User: A single cysteine sits among the mostly polar residues of a helical site on EspC, a type VII secretion-associated protein from Streptomyces. How do edits to a 63-residue minibinder affect its fit there?

Target: MTDPSTYPVRLAEDIASLIETLHEHLCQATRAEAGEILGTVLDPEDGVLSRLTDLLGTGSRFAQNQAHNGMLPPEVCLAMGRTVNELNSVGEDLAEPVDSFKKVAAQPSATHAFPPKPAASAMVVRRSR

Starting binder: DRKAVLRAAVDELAQQDVTDAQRENLEQLVDILERYSEDDTRLYDSIESDLQRILERVRRRAR

Here is the predicted structure of the unmutated complex.
């Protein structure tokens, strides 16, 4: 590490690339794999969303300091603070969905995780034997 | 006196059971309110909107 201003920027670029790679895996994932990926990404303790929210919290404090010193527009500070607060609220709201994704990941392939839709047309006479 | 009204609303909300993220957001609002004139109506509209969002979330938690 001989150029610290270069390494943190490369780190951010690598994180973005890893997220894109994970997105490609999710696009081709089975139901169980998708449940595992989403349960991991959204895990409130160790997930990607939680850690990104922490990173942005530090960024928001930086933006506040710069706006206080007149080095950054106050609108940027407001946007950062609102974003962190909203991401924390989203994380709280996702607790139940995260549990559902983890159940899907653990589900045997022959079992339904959620009730199937009632067969309203079951009143129609069966056509085949 | 828009600044005084919004500052009082922030102070009242900060006394409630708010999360750490909400408290940090409220502190940012106070700092901006103290440094900028209410003549910046767009900025003050944004402050008020952000305050409303926090208030609605706190009320939902309190039932």

Reply: All structures and binding effects described here are computed predictions, not laboratory measurements. The binder lays its second helix along target residues including Ser60, Gln64 and Cys77, while its third faces Leu78, Arg82 and Ser89. This design is the first baseline, the running best against which a variant is judged.

User: What happens with E24Y and Q28Y?

Reply: The calculation disfavors the pair. In the baseline, binder Glu24 forms a salt bridge with target Arg61, and binder Gln28 hydrogen-bonds to target Ser60 while resting against Gln64 and Cys77. With two tyrosines, the binder cannot be placed reliably, and neither edit can be blamed alone.

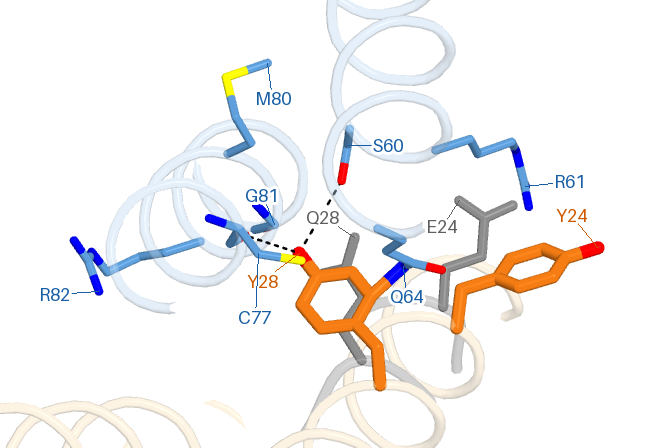
E24Y and Q28Y near target Ser60, Arg61, Gln64 and Cys77, with old side chains gray, new ones orange and target residues blue. These views use one predicted model apiece and draw its polar contacts as dashes; only those that persist from model to model count as bonds in the text.

User: And E27S?

Reply: It is expected to make little difference, so the baseline stays. Glutamate and serine alike only graze target Gln64.

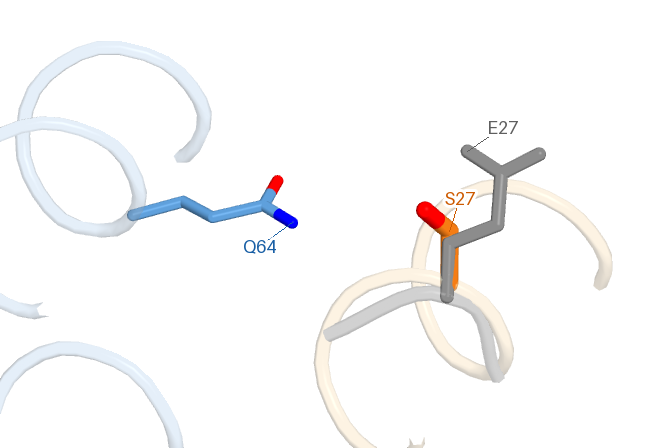
E27S beside target Gln64.

User: How about Q28R, L29E and D31N?

Reply: Together they are expected to hurt. They replace binder Gln28, put a charge beside the target's nonpolar Leu78, and alter binder Asp31, which hydrogen-bonds to target His68. Any of these might matter, but the modelled complex is too uncertain to show new contacts.

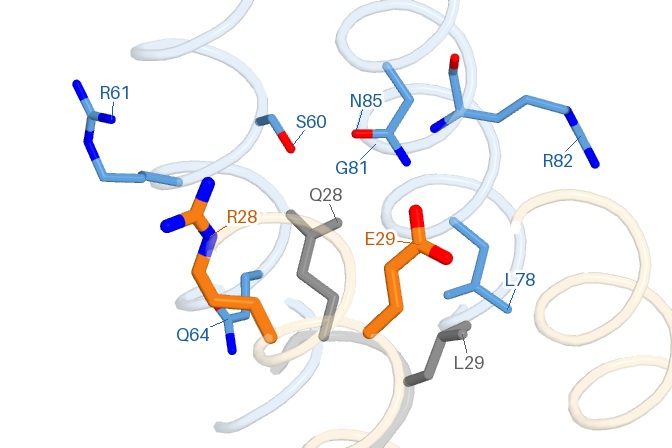
Q28R and L29E near target Ser60, Gln64 and Leu78.

User: What does S46I do?

Reply: The calculation favors it, and it enters the baseline. Serine on the binder's third helix hardly reaches target Leu78, whereas isoleucine packs against it, although binder Ile47 loses its own contact there. A branched hydrocarbon probably covers that leucine better than a small hydroxyl group does.

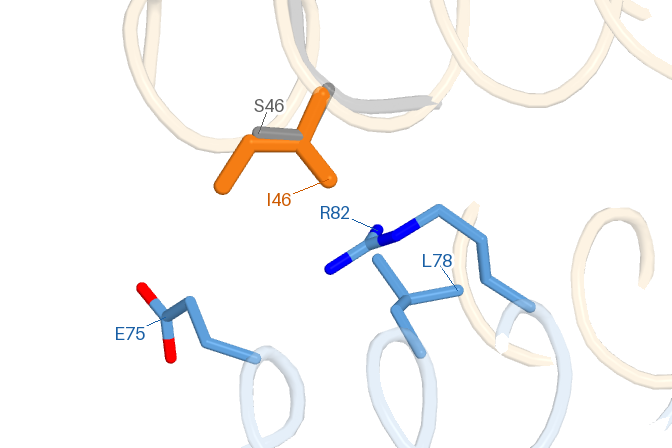
S46I with target Glu75, Leu78 and Arg82.

User: What about E24L?

Reply: This edit is expected to help and is carried forward. The salt bridge to target Arg61 gives way to leucine packing against target Ser60. Nearby, binder Gln28 gains a hydrogen bond to the backbone of that serine, while binder Asn25 and Leu29 settle against target Gly81 and Leu78, respectively. Closer seating of the second helix may outweigh the lost charge pair.

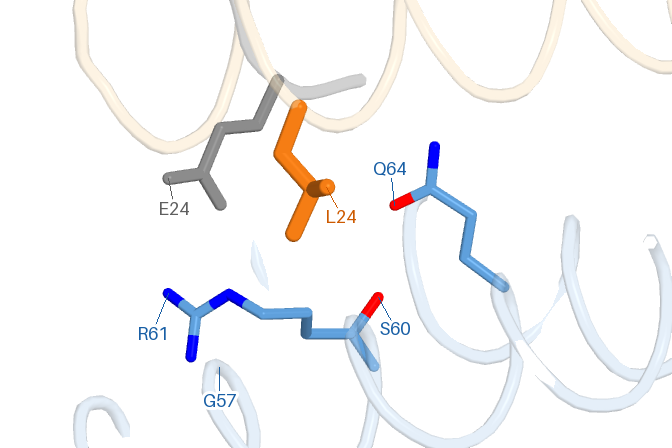
E24L with target Gly57, Ser60, Arg61 and Gln64.

User: How does R53W fare?

Reply: The prediction is about level, and the edit is not adopted. Binder Arg53 pairs with target Glu86, while tryptophan lies across target Arg82, Asn85, Glu86 and Ser89. The broader packing may merely offset the lost salt bridge.

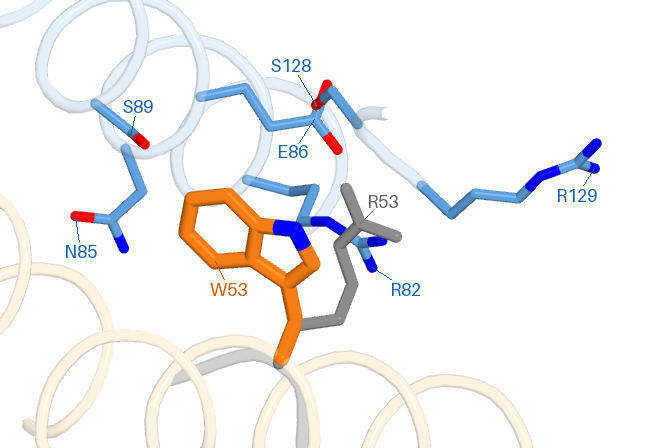
R53W with target Arg82, Asn85, Glu86 and Ser89.

User: Suppose Q22E, E27S and R53W come together?

Reply: That variant is favored by the calculation, and all three edits join the baseline. Binder residue 22 keeps its backbone hydrogen bond to target Asn85, binder Ser27 now hydrogen-bonds to target Gln64, and the tryptophan again trades a salt bridge for packing. Some contacts with target His68 and Ser89 are lost. E27S and R53W each look neutral alone, so the gain could come from Q22E or from the combination.

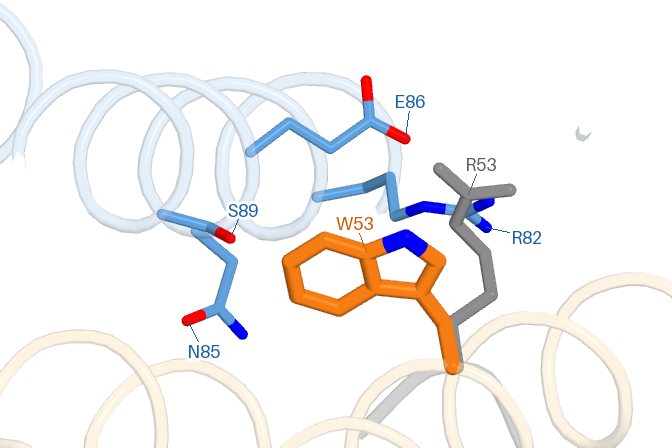
R53W in the combined variant, with target Arg82, Asn85, Glu86 and Ser89.

User: What is the effect of D11A?

Reply: Essentially none is predicted, so the baseline stands. The position lies on the binder's first helix, where neither side chain holds a contact with the target.

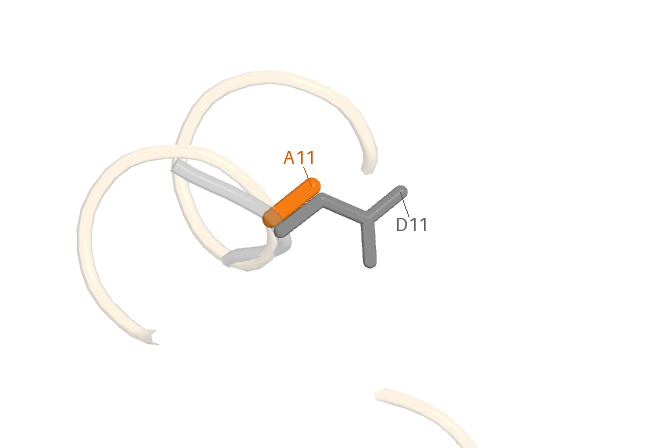
D11A, with no target residue close enough to draw.

User: And D17E with L29I?

Reply: The pair is expected to help, and both edits are kept. Binder residue 17 sits in a loop and engages the target in neither form, while binder Ile29 only brushes target Leu78, where the leucine packs. These contacts do not explain the gain.

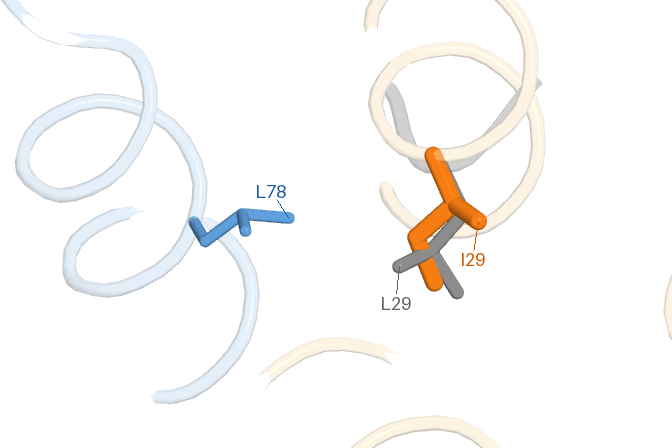
L29I beside target Leu78.

User: What comes of D31E, D39S and R63Q?

Reply: The calculation is indifferent, and they are left out. Binder Glu31 preserves the aspartate's hydrogen bond to target Gln64 and adds some packing there, suggesting that either acid serves. Binder positions 39 and 63 have no lasting target contact before or after.

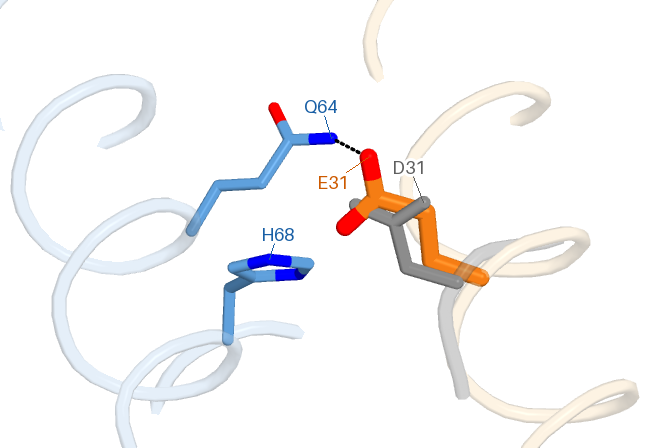
D31E with target Gln64 and His68.

User: How about I32W?

Reply: It is strongly disfavored by the calculation. Binder Ile32 nestles against target Pro74 and Leu78, and tryptophan also reaches Ala67, His68 and Cys77. However, binder Ser27 and Asp31 lose their hydrogen bonds to target Gln64, and binder Arg35 loses its bond to the backbone of target His68. Asp31 switches to that histidine, but the bulky ring probably disturbs the helix too much for new contacts to compensate.

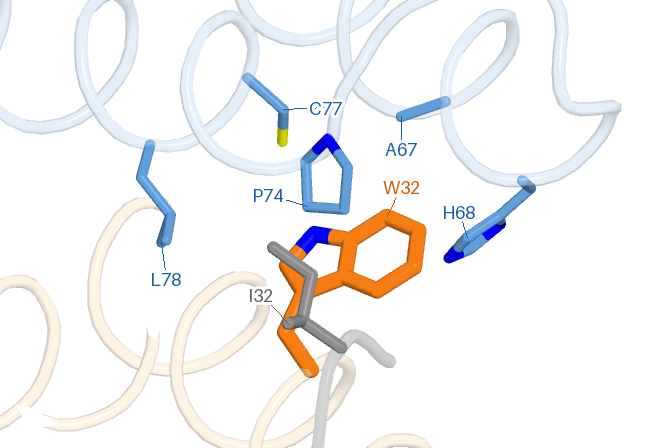
I32W among target Ala67, His68, Pro74, Cys77 and Leu78.

User: What do R7L and S37P do?

Reply: Predicted binding hardly moves, so neither is kept. These binder positions, in the first helix and a loop, make no stable target contact. Elsewhere, binder Asp31 moves its hydrogen bond from target Gln64 to His68.

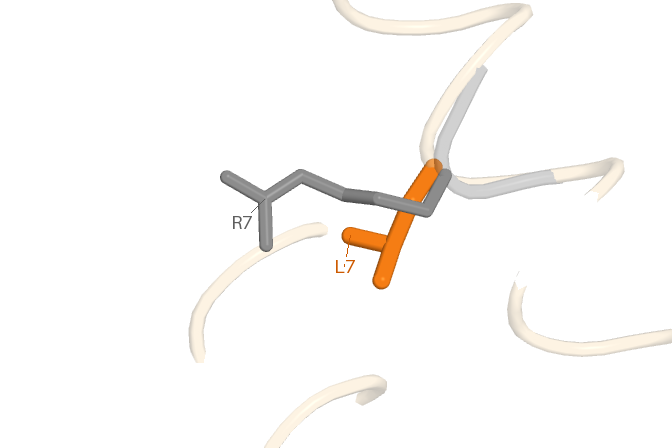
R7L, with no target residue within drawing range.

User: And R7L with Q52A and R63Q?

Reply: This variant is computed to be on a par with the baseline, which remains. None of the edited positions engages the target, and binder Ile47 regains contact with target Leu78 to no evident benefit.

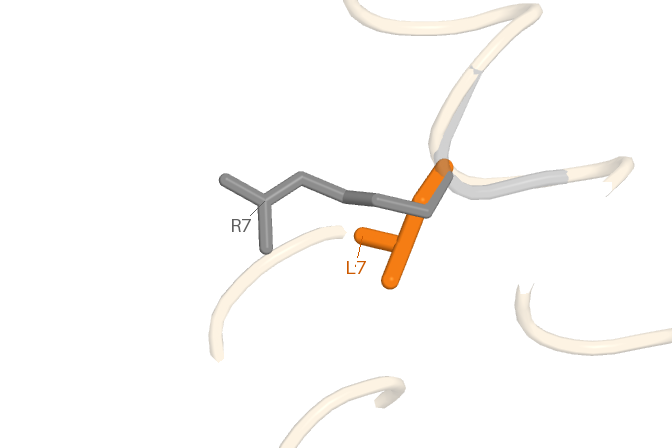
R7L in this variant, with no target residue nearby.

User: What about E22Q, W53N and R60E?

Reply: Little change is expected, and the baseline holds. Binder residue 22 loses its backbone bond to target Asn85, asparagine gives up the tryptophan's packing, and binder residue 60 no longer skims target Asp93. Binder Arg57 gains a hydrogen bond to the backbone of target Ser89, perhaps compensating. The tryptophan thus appears dispensable in this setting.

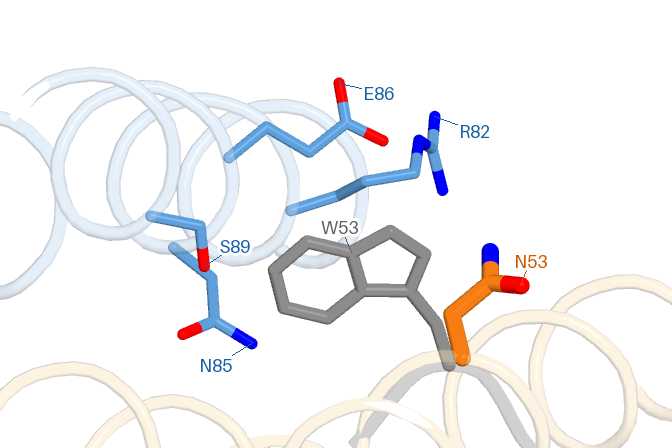
W53N with target Arg82, Asn85, Glu86 and Ser89.

User: How do V30Q and D31E compare?

Reply: They come out roughly neutral in the calculation and are set aside. Binder position 30 has no steady partner on the target, and Glu31 again bonds to and leans on target Gln64.

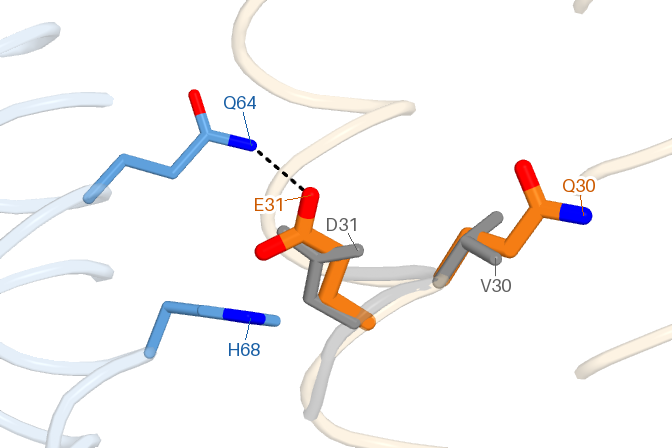
V30Q and D31E with target Gln64 and His68.

User: What does D11A do on the present baseline?

Reply: Again it is expected neither to help nor to hurt, and it is not retained. The position still lacks a target contact, though binder Asp31 exchanges target Gln64 for His68.

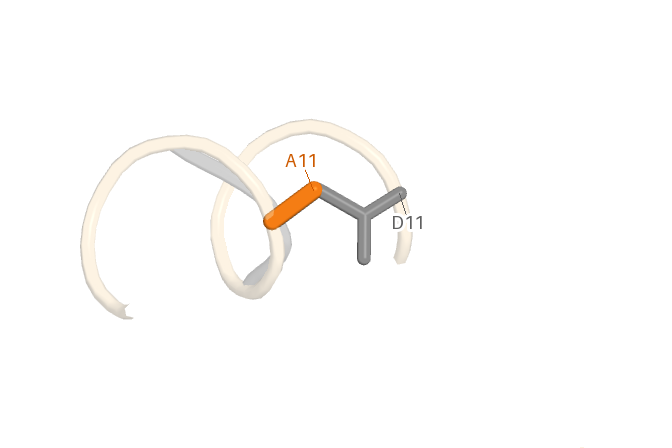
D11A on this baseline, with no target residue near enough to show.

User: And E22N, Q28F and L43K?

Reply: These are expected to hurt badly. In the baseline, binder Glu22 bonds through its backbone to target Asn85, binder Gln28 bonds to target Ser60, and binder Leu43 rests on target Pro74 and Glu75. No trustworthy arrangement emerges for the variant. Phenylalanine cannot supply glutamine's hydrogen bonds, and lysine puts a charge in place of a nonpolar contact, but either explanation is an inference.

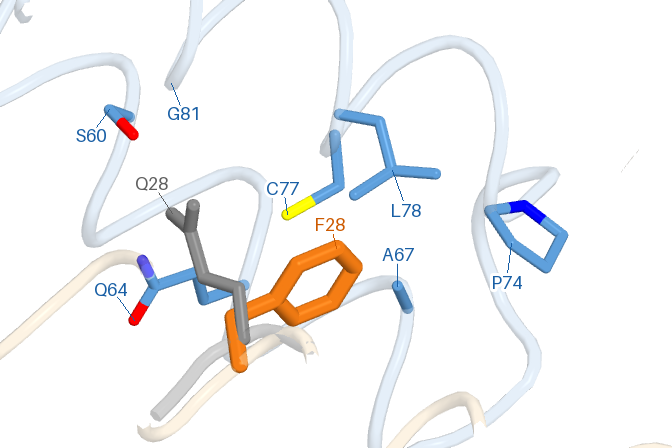
Q28F near target Ser60, Gln64, Cys77 and Leu78.

User: Which design is best overall?

Reply: The calculation favors the one carrying D17E, Q22E, E24L, E27S, L29I, S46I and R53W. It stands far above the start, with a confidently predicted interface.

Final binder: DRKAVLRAAVDELAQQEVTDAERLNLSQIVDILERYSEDDTRLYDIIESDLQWILERVRRRAR

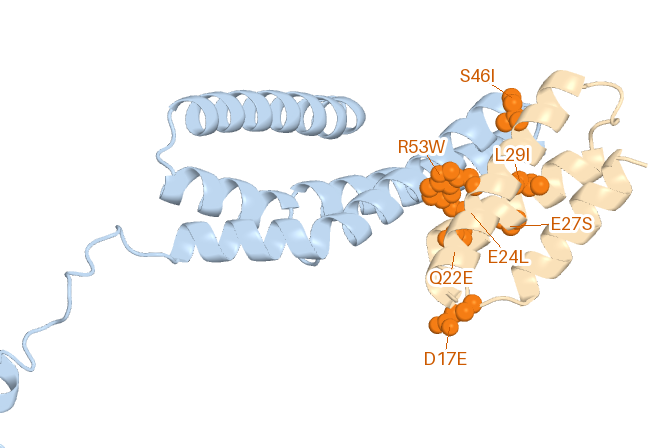
The whole final complex, with the target pale blue, the binder pale orange and side chains that differ from the start as orange spheres.

User: So what does this target want from a binder?

Reply: The predictions favor medium-sized nonpolar side chains over target Pro74 and Leu78, supplied by binder Ile32, Leu43 and Ile46, plus binder Leu24 against target Ser60 and Arg61. Ile46 and Leu24 have the clearest support, since each is favored as a single edit.

Polar contacts surround that patch. Binder Gln28 bonds to target Ser60, binder Ser27 and Asp31 to target Gln64, and binder Asn25 to target Asn85. Binder Arg42, Asp50 and Arg57 meet opposite charges at target Glu75, Arg82 and the Glu92 and Asp93 pair, although no edit probes them. Binder position 31 accepts either acid, and position 53 appears tolerant.

The predictions argue against tryptophan at binder position 32 and for caution in replacing Gln28: every variant that changes it is disfavored, though always alongside other edits. They favor nonpolar packing that leaves the neighboring hydrogen bonds in place.